A phenylalanine on one strand of the target, an RNA 2',3'-cyclic phosphodiesterase from Chloroflexota, offered an aromatic ring to two helices of a 63-residue minibinder. All structures and binding outcomes here came from computational prediction, not measurement.

Target: MEQVRAFIAIELTAELKRALALIQSRLKTESRSPVKWVEPDSTHLTLKFLGSVDSEKIEEITSVMSTAARGIGPFELELNGLGVFPGPRQVHVIWVGLGGDLTRLGQLQQRIETGLIPLGFTPESRAFSPHLTLARVRDNTTPGERQQLGRTVEGAQLMSAGSLHVDSVHLIRSQLTRQGAIYSRLRTVKLD

Starting binder: DEDEDEDERLLAFVAREARRNPGPLLLDIIEAVAIYVAIRSPDSERVQEAYERVREAIREARR

In silico complex, binder last:
């Protein structure tokens, strides 16, 4: 049976994707630094990276997701904090944090991790604090440009720009094409 | 290619940062960056191997 590259994630809503795009647009206006901006349509809140998976395991993985979701009703997350990595003097990545009902998010994530152990997926020890990558800085960016970008991000400070209603979790396939990676839903599980 | 080289270099950089044991917030950011890179390069053995080194560095730092 074929192998697929897959991960388990919460999809972003159109509203949240627009909020991310607005944040990126504001940062672009205030900086000319050579940055690779992540397209919001390519962004997921990933709960578990599975890597290469035998396609025969998809039904078992889906059953784990269904069991993990049982008793966790829909919940809300929100954008919470804008920052840089590793720091404002040497920016390599721009990120945004997520807040809101992190308790239900953590429960869902931990149940998925635990349920996947019998299927051969090693659990990761996590202090789960979710972040989304907004941009990465190109390798040829000068130290001065990196510092200017750090000042721009610090000055921007995200107040509270968007929210995400979580009502499902997805098993997603990642494939490389000539135009880049594409993502397709293999399975969807509703929170109930 | 050039994007694959940049991905591998970013993963090597964040793995080095993880080995410094920079605390739980920065380790969570490193993990998110590494997953983001791994997901977008599903067929690159170089990137997937570099991702595994980030995972190892994070595990060591979290012990």
């Amino acid at each position: 049976m074929e192998q697929v590259r897959a991960f388990i994630a919460i999809e972003l809503t159109a509203e949240l994707k627009r909020a991310l795009a607005l944040i990126q647009s504001r940062l672009k206006t205030e900086s000319r630094s050579p940055v690779k901006w992540v397209e919001p349509d390519s962004t997921h809140l990933t709960l578990k990276f599975l890597g290469s998976v035998d396609s025969e395991k998809i039904e078992e993985i889906t059953s784990v997701m269904s069991t993990a979701a049982r008793g966790i009703g829909p919940f809300e997350l929100e954008l919470n904090g804008l920052g840089v990595f590793p720091g404002p003097r040497q920016v390599h990545v721009i990120w945004v944090g997520l807040g809101g009902d992190l308790t239900r998010l953590g429960q869902l994530q931990q149940r998925i991790e635990t349920g996947l152990i019998p299927l051969g997926f090693t659990p990761e020890s996590r202090a789960f604090s979710p972040h989304l990558t907004l941009a990465r800085v190109r390798d040829n960016t000068t130290p001065g440009e990196r510092q200017q970008l750090g000042r721009t991000v610090e000055g921007a400070q995200l107040m509270s720009a968007g929210s995400l209603h979580v009502d499902s979790v997805h098993l997603i396939r990642s494939q490389l094409t000539r135009q880049g990676a594409i993502y397709s839903r293999l399975r969807t599980v509703k929170l109930d | 290619d050039e994007d694959e080289d940049e991905d591998e270099r970013l993963l090597a950089f964040v793995a080095r940062e993880a080995r410094r044991n920079p605390g739980p917030l920065l380790l969570d950011i490193i993990e998110a960056v590494a997953i983001y890179v791994a997901i977008r390069s599903p067929d690159s053995e170089r990137v997937q191997e570099a991702y595994e080194r980030v995972r190892e560095a994070i595990r060591e730092a979290r012990r």

That phenylalanine was F85. Below, edited residues belong to the binder and their contact partners to the target. The starting binder served as the initial working design.

The first mutant combined R9D, I35Q and Y51F. R9 had formed a salt bridge with D139, while I35 lay against T46 and Y51 against F49. The set was predicted to be damaging. Q35 and F51 kept their partners, but D9 put a negative charge beside D139, probably replacing attraction with repulsion.

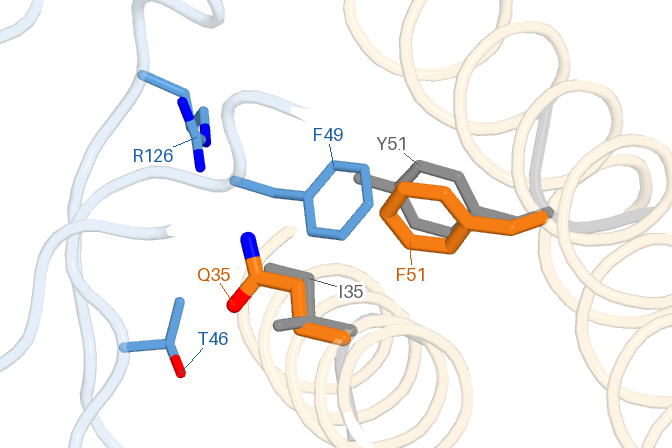
I35Q and Y51F near target T46, F49 and R126, with old side chains gray, new ones orange and target residues blue. These views use one predicted model apiece and draw its polar contacts as dashes; the description keeps to bonds found in a majority of the models.

Next came P24F, I29N and Q48Y. P24 had no stable partner and Q48 only grazed R5 and F49, whereas I29 nestled among F85, W95 and H131. The prediction was severely damaging, with no reliable placement of the binder. A polar amide may have suited that aromatic patch poorly.

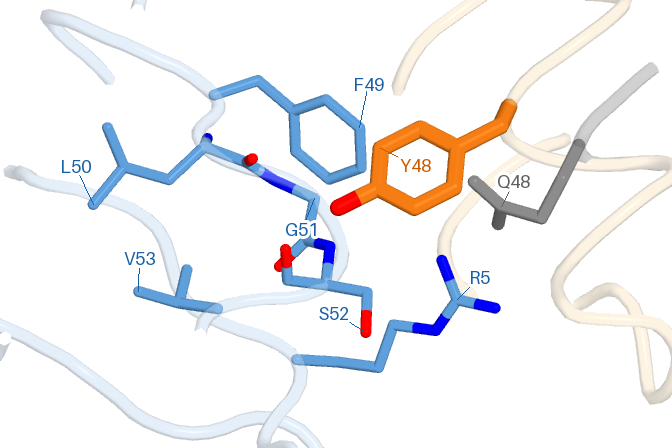
Q48Y overlaid on the earlier pose, near target R5 and F49.

L10K, V33F and R62F changed residues touching R136, V93 and S125, respectively. Together they were predicted to be very damaging, and the binding mode became uncertain. Lysine beside R136, or a bulky ring against V93, could have been responsible.

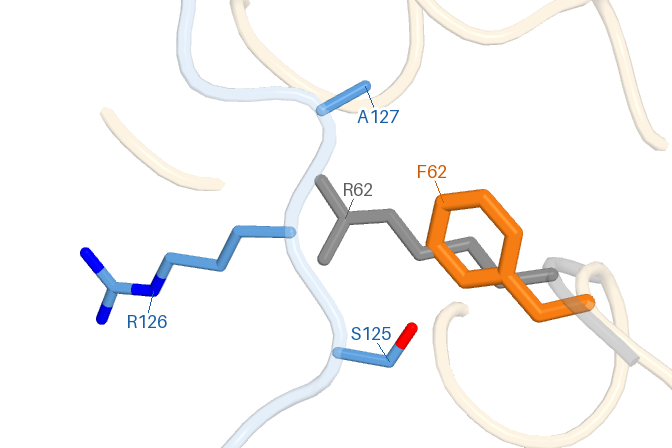
R62F overlaid on the earlier pose, beside target S125, R126 and A127.

F13Y, I29M and R59Q altered F13's packing on F85, P86 and H92, I29's aromatic contacts, and R59's salt bridge to E124. Modest as they looked, the edits were predicted to be highly damaging. No dependable complex emerged to show why.

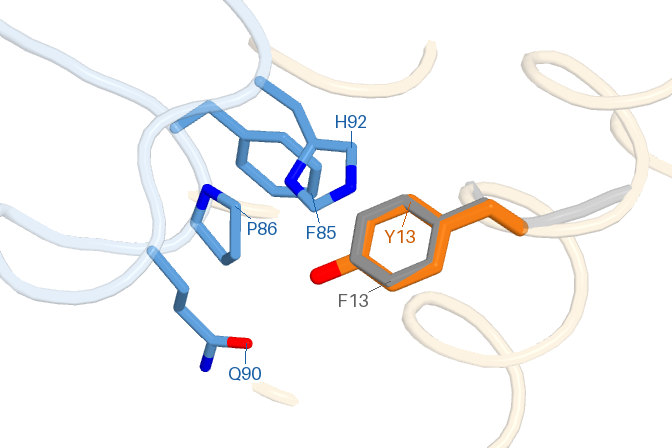
F13Y overlaid on the earlier pose, near target F85, P86 and H92.

Another mutant carried R9K, D28L and I29S, where the old residues had met D139, A127 and the three aromatics. It too was predicted to be strongly damaging. L28 added a contact with S129, but K9 scarcely reached D139 and S29 retained only F85. Serine was probably too small and polar to bridge to W95 and H131.

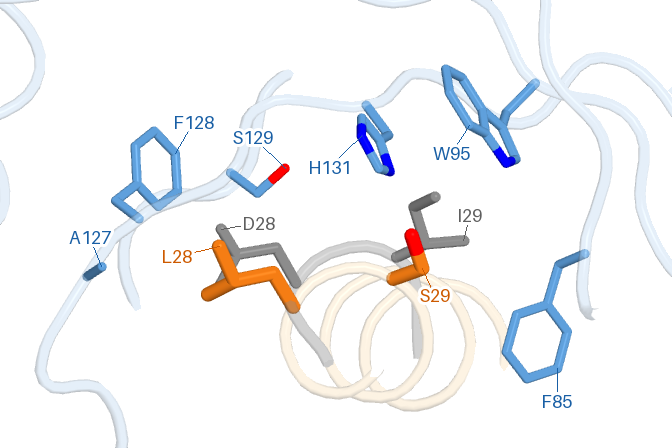
D28L and I29S with target F85, W95, A127, S129 and H131.

E6R, D7E and R59N involved three salt bridges: E6 to K36, D7 to R136 and R59 to E124. E6 also hydrogen-bonded to R136 and D139. The combination was predicted to be badly damaging and gave no trustworthy pose. Reversing a charge beside the basic K36 seemed a likely contributor.

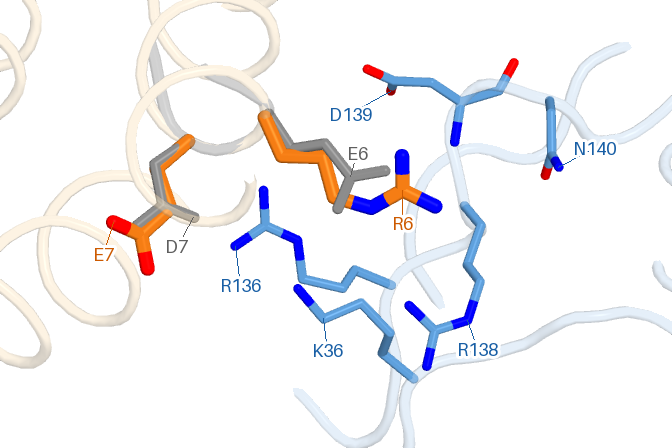
E6R and D7E overlaid on the earlier pose, near target K36, R136 and D139.

In L26F, I29V and E31R, the outgoing L26 touched F85, I29 spanned the aromatic patch, and E31 paired with R126. These were predicted to be tolerated, about level with the working design, which stayed unchanged. F26 added P86, and R31 turned to F128 and the L47 backbone. V29 kept all its aromatic partners, suggesting that a smaller branched hydrophobe could serve there.

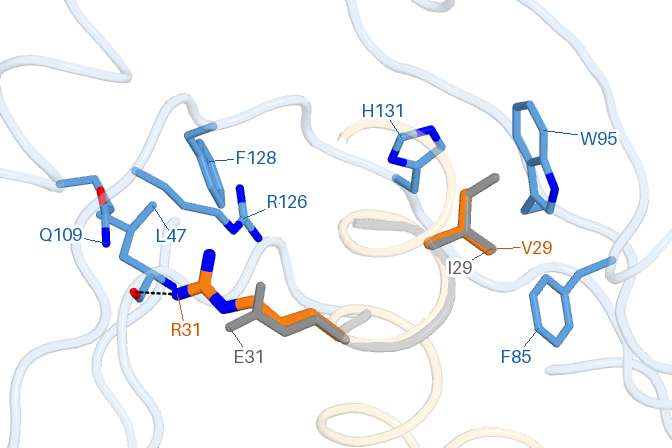
E31R and I29V with target L47, F85, W95, R126, F128 and H131.

E31D, R40L and R55H followed. E31 and R55 had formed salt bridges with R126 and E124, and R40 sat near the like-charged K36 and R136. The predicted effect was severely damaging, leaving the pose unresolved. Weakening both bridges may have outweighed any relief from repulsion.

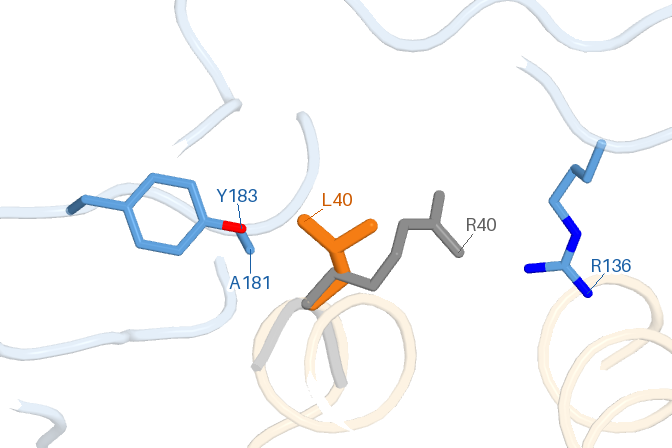
R40L overlaid on the earlier pose, near target R136, A181 and Y183.

L25M, A32S and A38G replaced a residue that brushed H131, one that rested on it, and one against F49. This mutant was predicted to be very damaging. The binder shifted, M25 and G38 held no lasting contacts, S32 only skimmed the target, and binder F13 lost F85. Glycine might have both loosened the helix and removed useful packing.

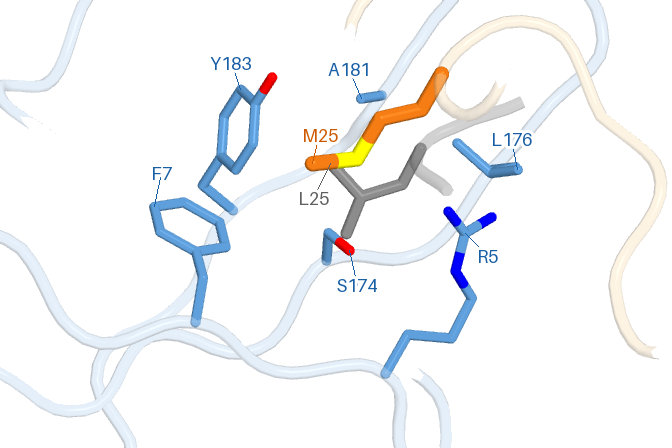
The L25M mutant's pose with the old binder overlaid, showing target R5, F7, S174, L176 and Y183.

E31Q, V33I and Y36F edited the second helix, where E31 paired with R126, V33 touched V93, and Y36 lay on V38 and T133. They were predicted to be advantageous, and all were carried into the new working design. I33 now reached F85 as well, and F36 added R136, though Q31 gave up the salt bridge. Fuller nonpolar packing plausibly helped, but no edit was tested alone.

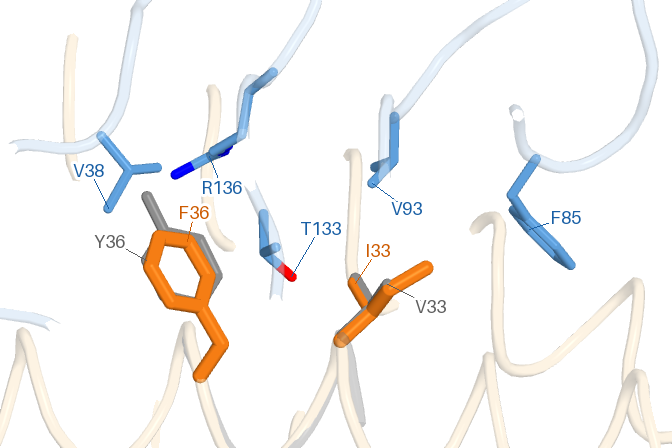
Y36F and V33I with target V38, F85, V93, T133 and R136.

On that background came E6M, I29E and R55E. E6 had bridged to K36 and R138, I29 still occupied the aromatic patch, and R55 paired with E124. The changes were predicted to be heavily damaging, and the binder could not be placed reliably. Lost salt bridges, a carboxylate among aromatics and an acid facing E124 were all plausible causes.

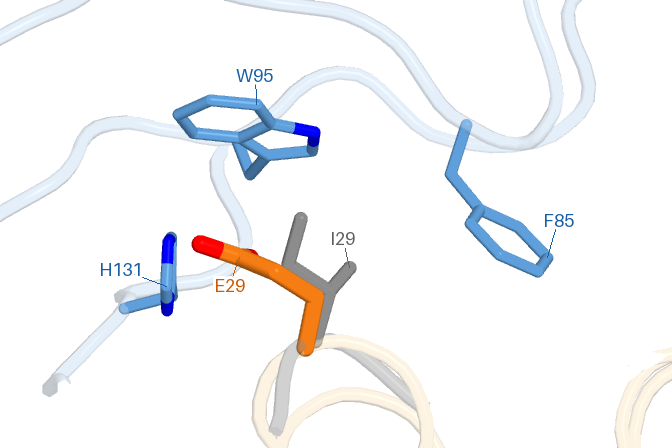
I29E overlaid on the earlier pose, among target F85, W95 and H131.

A32S, I35M and R40V were then combined. A32 had rested on H131 and I35 on T46 and F49, while R40 hydrogen-bonded to target S42. Predicted to be advantageous, this mutant became the working design. S32 and M35 kept their partners, and V40 lightly touched R136, L176, A181 and Y183. Binder D3 and D7 gained salt bridges to R138 and K36. Removing a positive charge near this basic patch may have helped. Evidently A32S, shared with the mutant that shifted, was not always a liability.

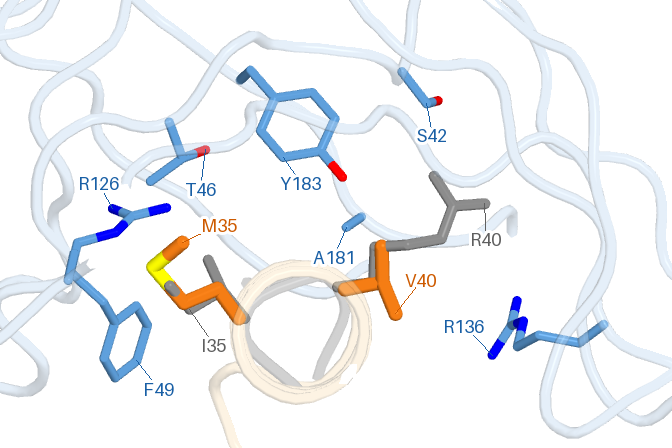
R40V and I35M with target S42, T46, F49, R136 and Y183.

D7L, R9F and Q48M replaced D7, paired with K36 and R136; R9, paired with D139; and Q48, now against R5. The outcome was predicted to be very damaging, with no credible pose. Exchanging complementary charges for hydrophobes probably cost the first helix its hold.

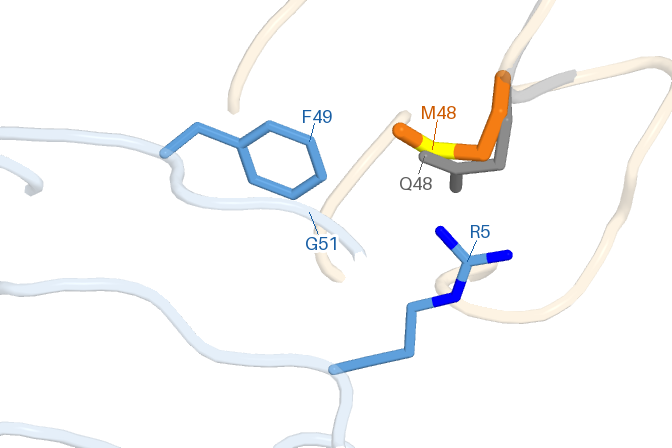
Q48M overlaid on the earlier pose, near target R5, F49 and G51.

With I29V, I33D and Q48R, the contacts at stake were the aromatic patch, I33's packing on F85 and V93, and Q48's on R5. The set was predicted to be strongly damaging. D33 hydrogen-bonded to T133, but both it and V29 lost F85, and R48 found no steady partner. Since I29V had appeared in a tolerated mutant, suspicion fell more on the acid against V93 or the arginine near R5.

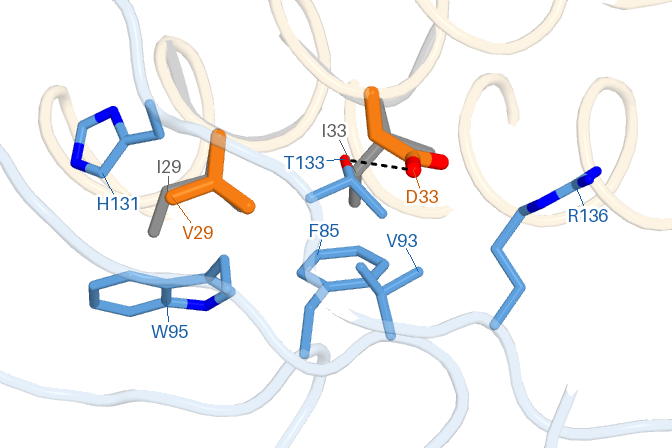
I29V and I33D with target F85, V93, W95, H131 and T133.

F13L, L25G and R55A each shortened a side chain. F13 had covered F85, P86 and H92, L25 had grazed S129 and H131, and R55 had paired with E124 while lying near K48. The edits were predicted to be tolerated, with no clear gain, and were not kept. L13 still met F85 and H92, A55 touched E124, and G25 made no persistent contact. Leucine apparently preserved enough of the ring's packing.

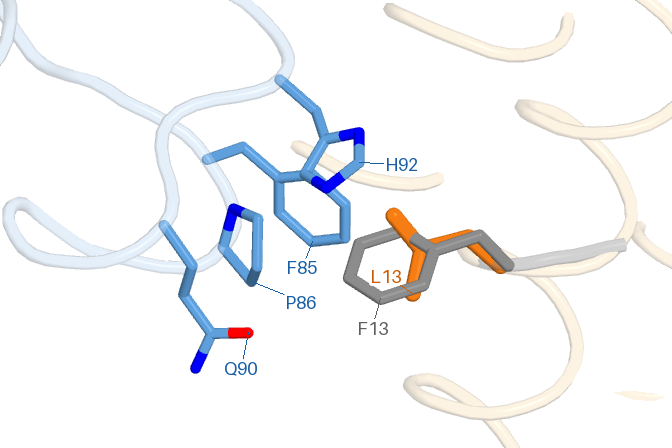
F13L beside target F85, P86, Q90 and H92.

D7L, V40I and P42S altered D7's bridges to K36 and R136, V40's light contacts, and the loop proline that lay against R5, S174, Q175 and L176. This was predicted to be severely damaging, and the pose was again uncertain. Both mutants containing D7L had fared this way, which implicated the aspartate's loss without isolating it.

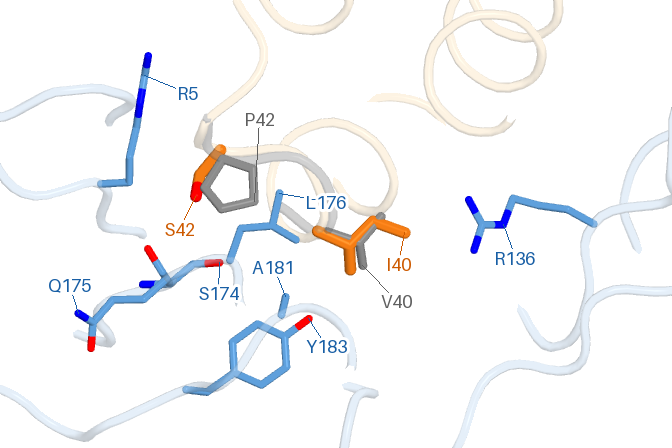
P42S and V40I overlaid on the earlier pose, near target R5, R136, S174, L176 and Y183.

The best design overall thus carried E31Q, A32S, V33I, I35M, Y36F and R40V. It was predicted to be far better than the start, with a confidently modelled interface.

Final binder: DEDEDEDERLLAFVAREARRNPGPLLLDIIQSIAMFVAIVSPDSERVQEAYERVREAIREARR

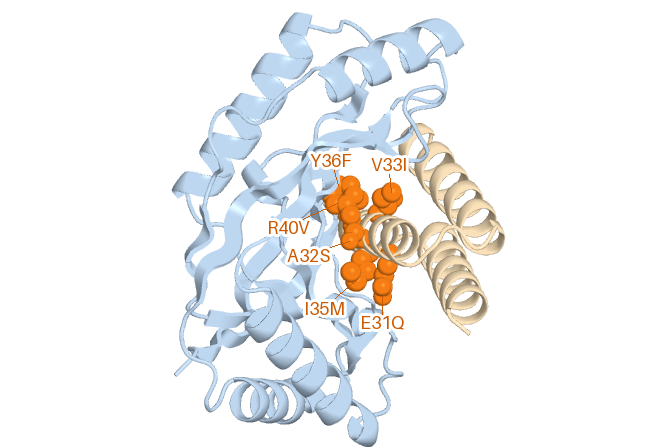
The final complex, with the target pale blue, the binder pale orange and side chains changed from the start as orange spheres.

The predictions favored a nonpolar binder face over target F85, V93, W95 and H131: a branched hydrophobe at binder position 29, isoleucine at 33, and phenylalanine or leucine at 13. Binder F36 and M35 extended that face toward target T133 and F49, and I39 and P42 covered the region around target F7, R5 and L176. At the rim, the favored pattern was acids at binder 6 and 7 facing target K36, R136 and R138, arginine at 9 facing target D139, and valine at 40. The salt bridges from binder 31 and 55 appeared dispensable. Because edits always came in groups, these preferences remained inferences, but the predictions argued against polar residues at 29, an acid at 33, glycine at 38, and removing or reversing the first helix's complementary charges.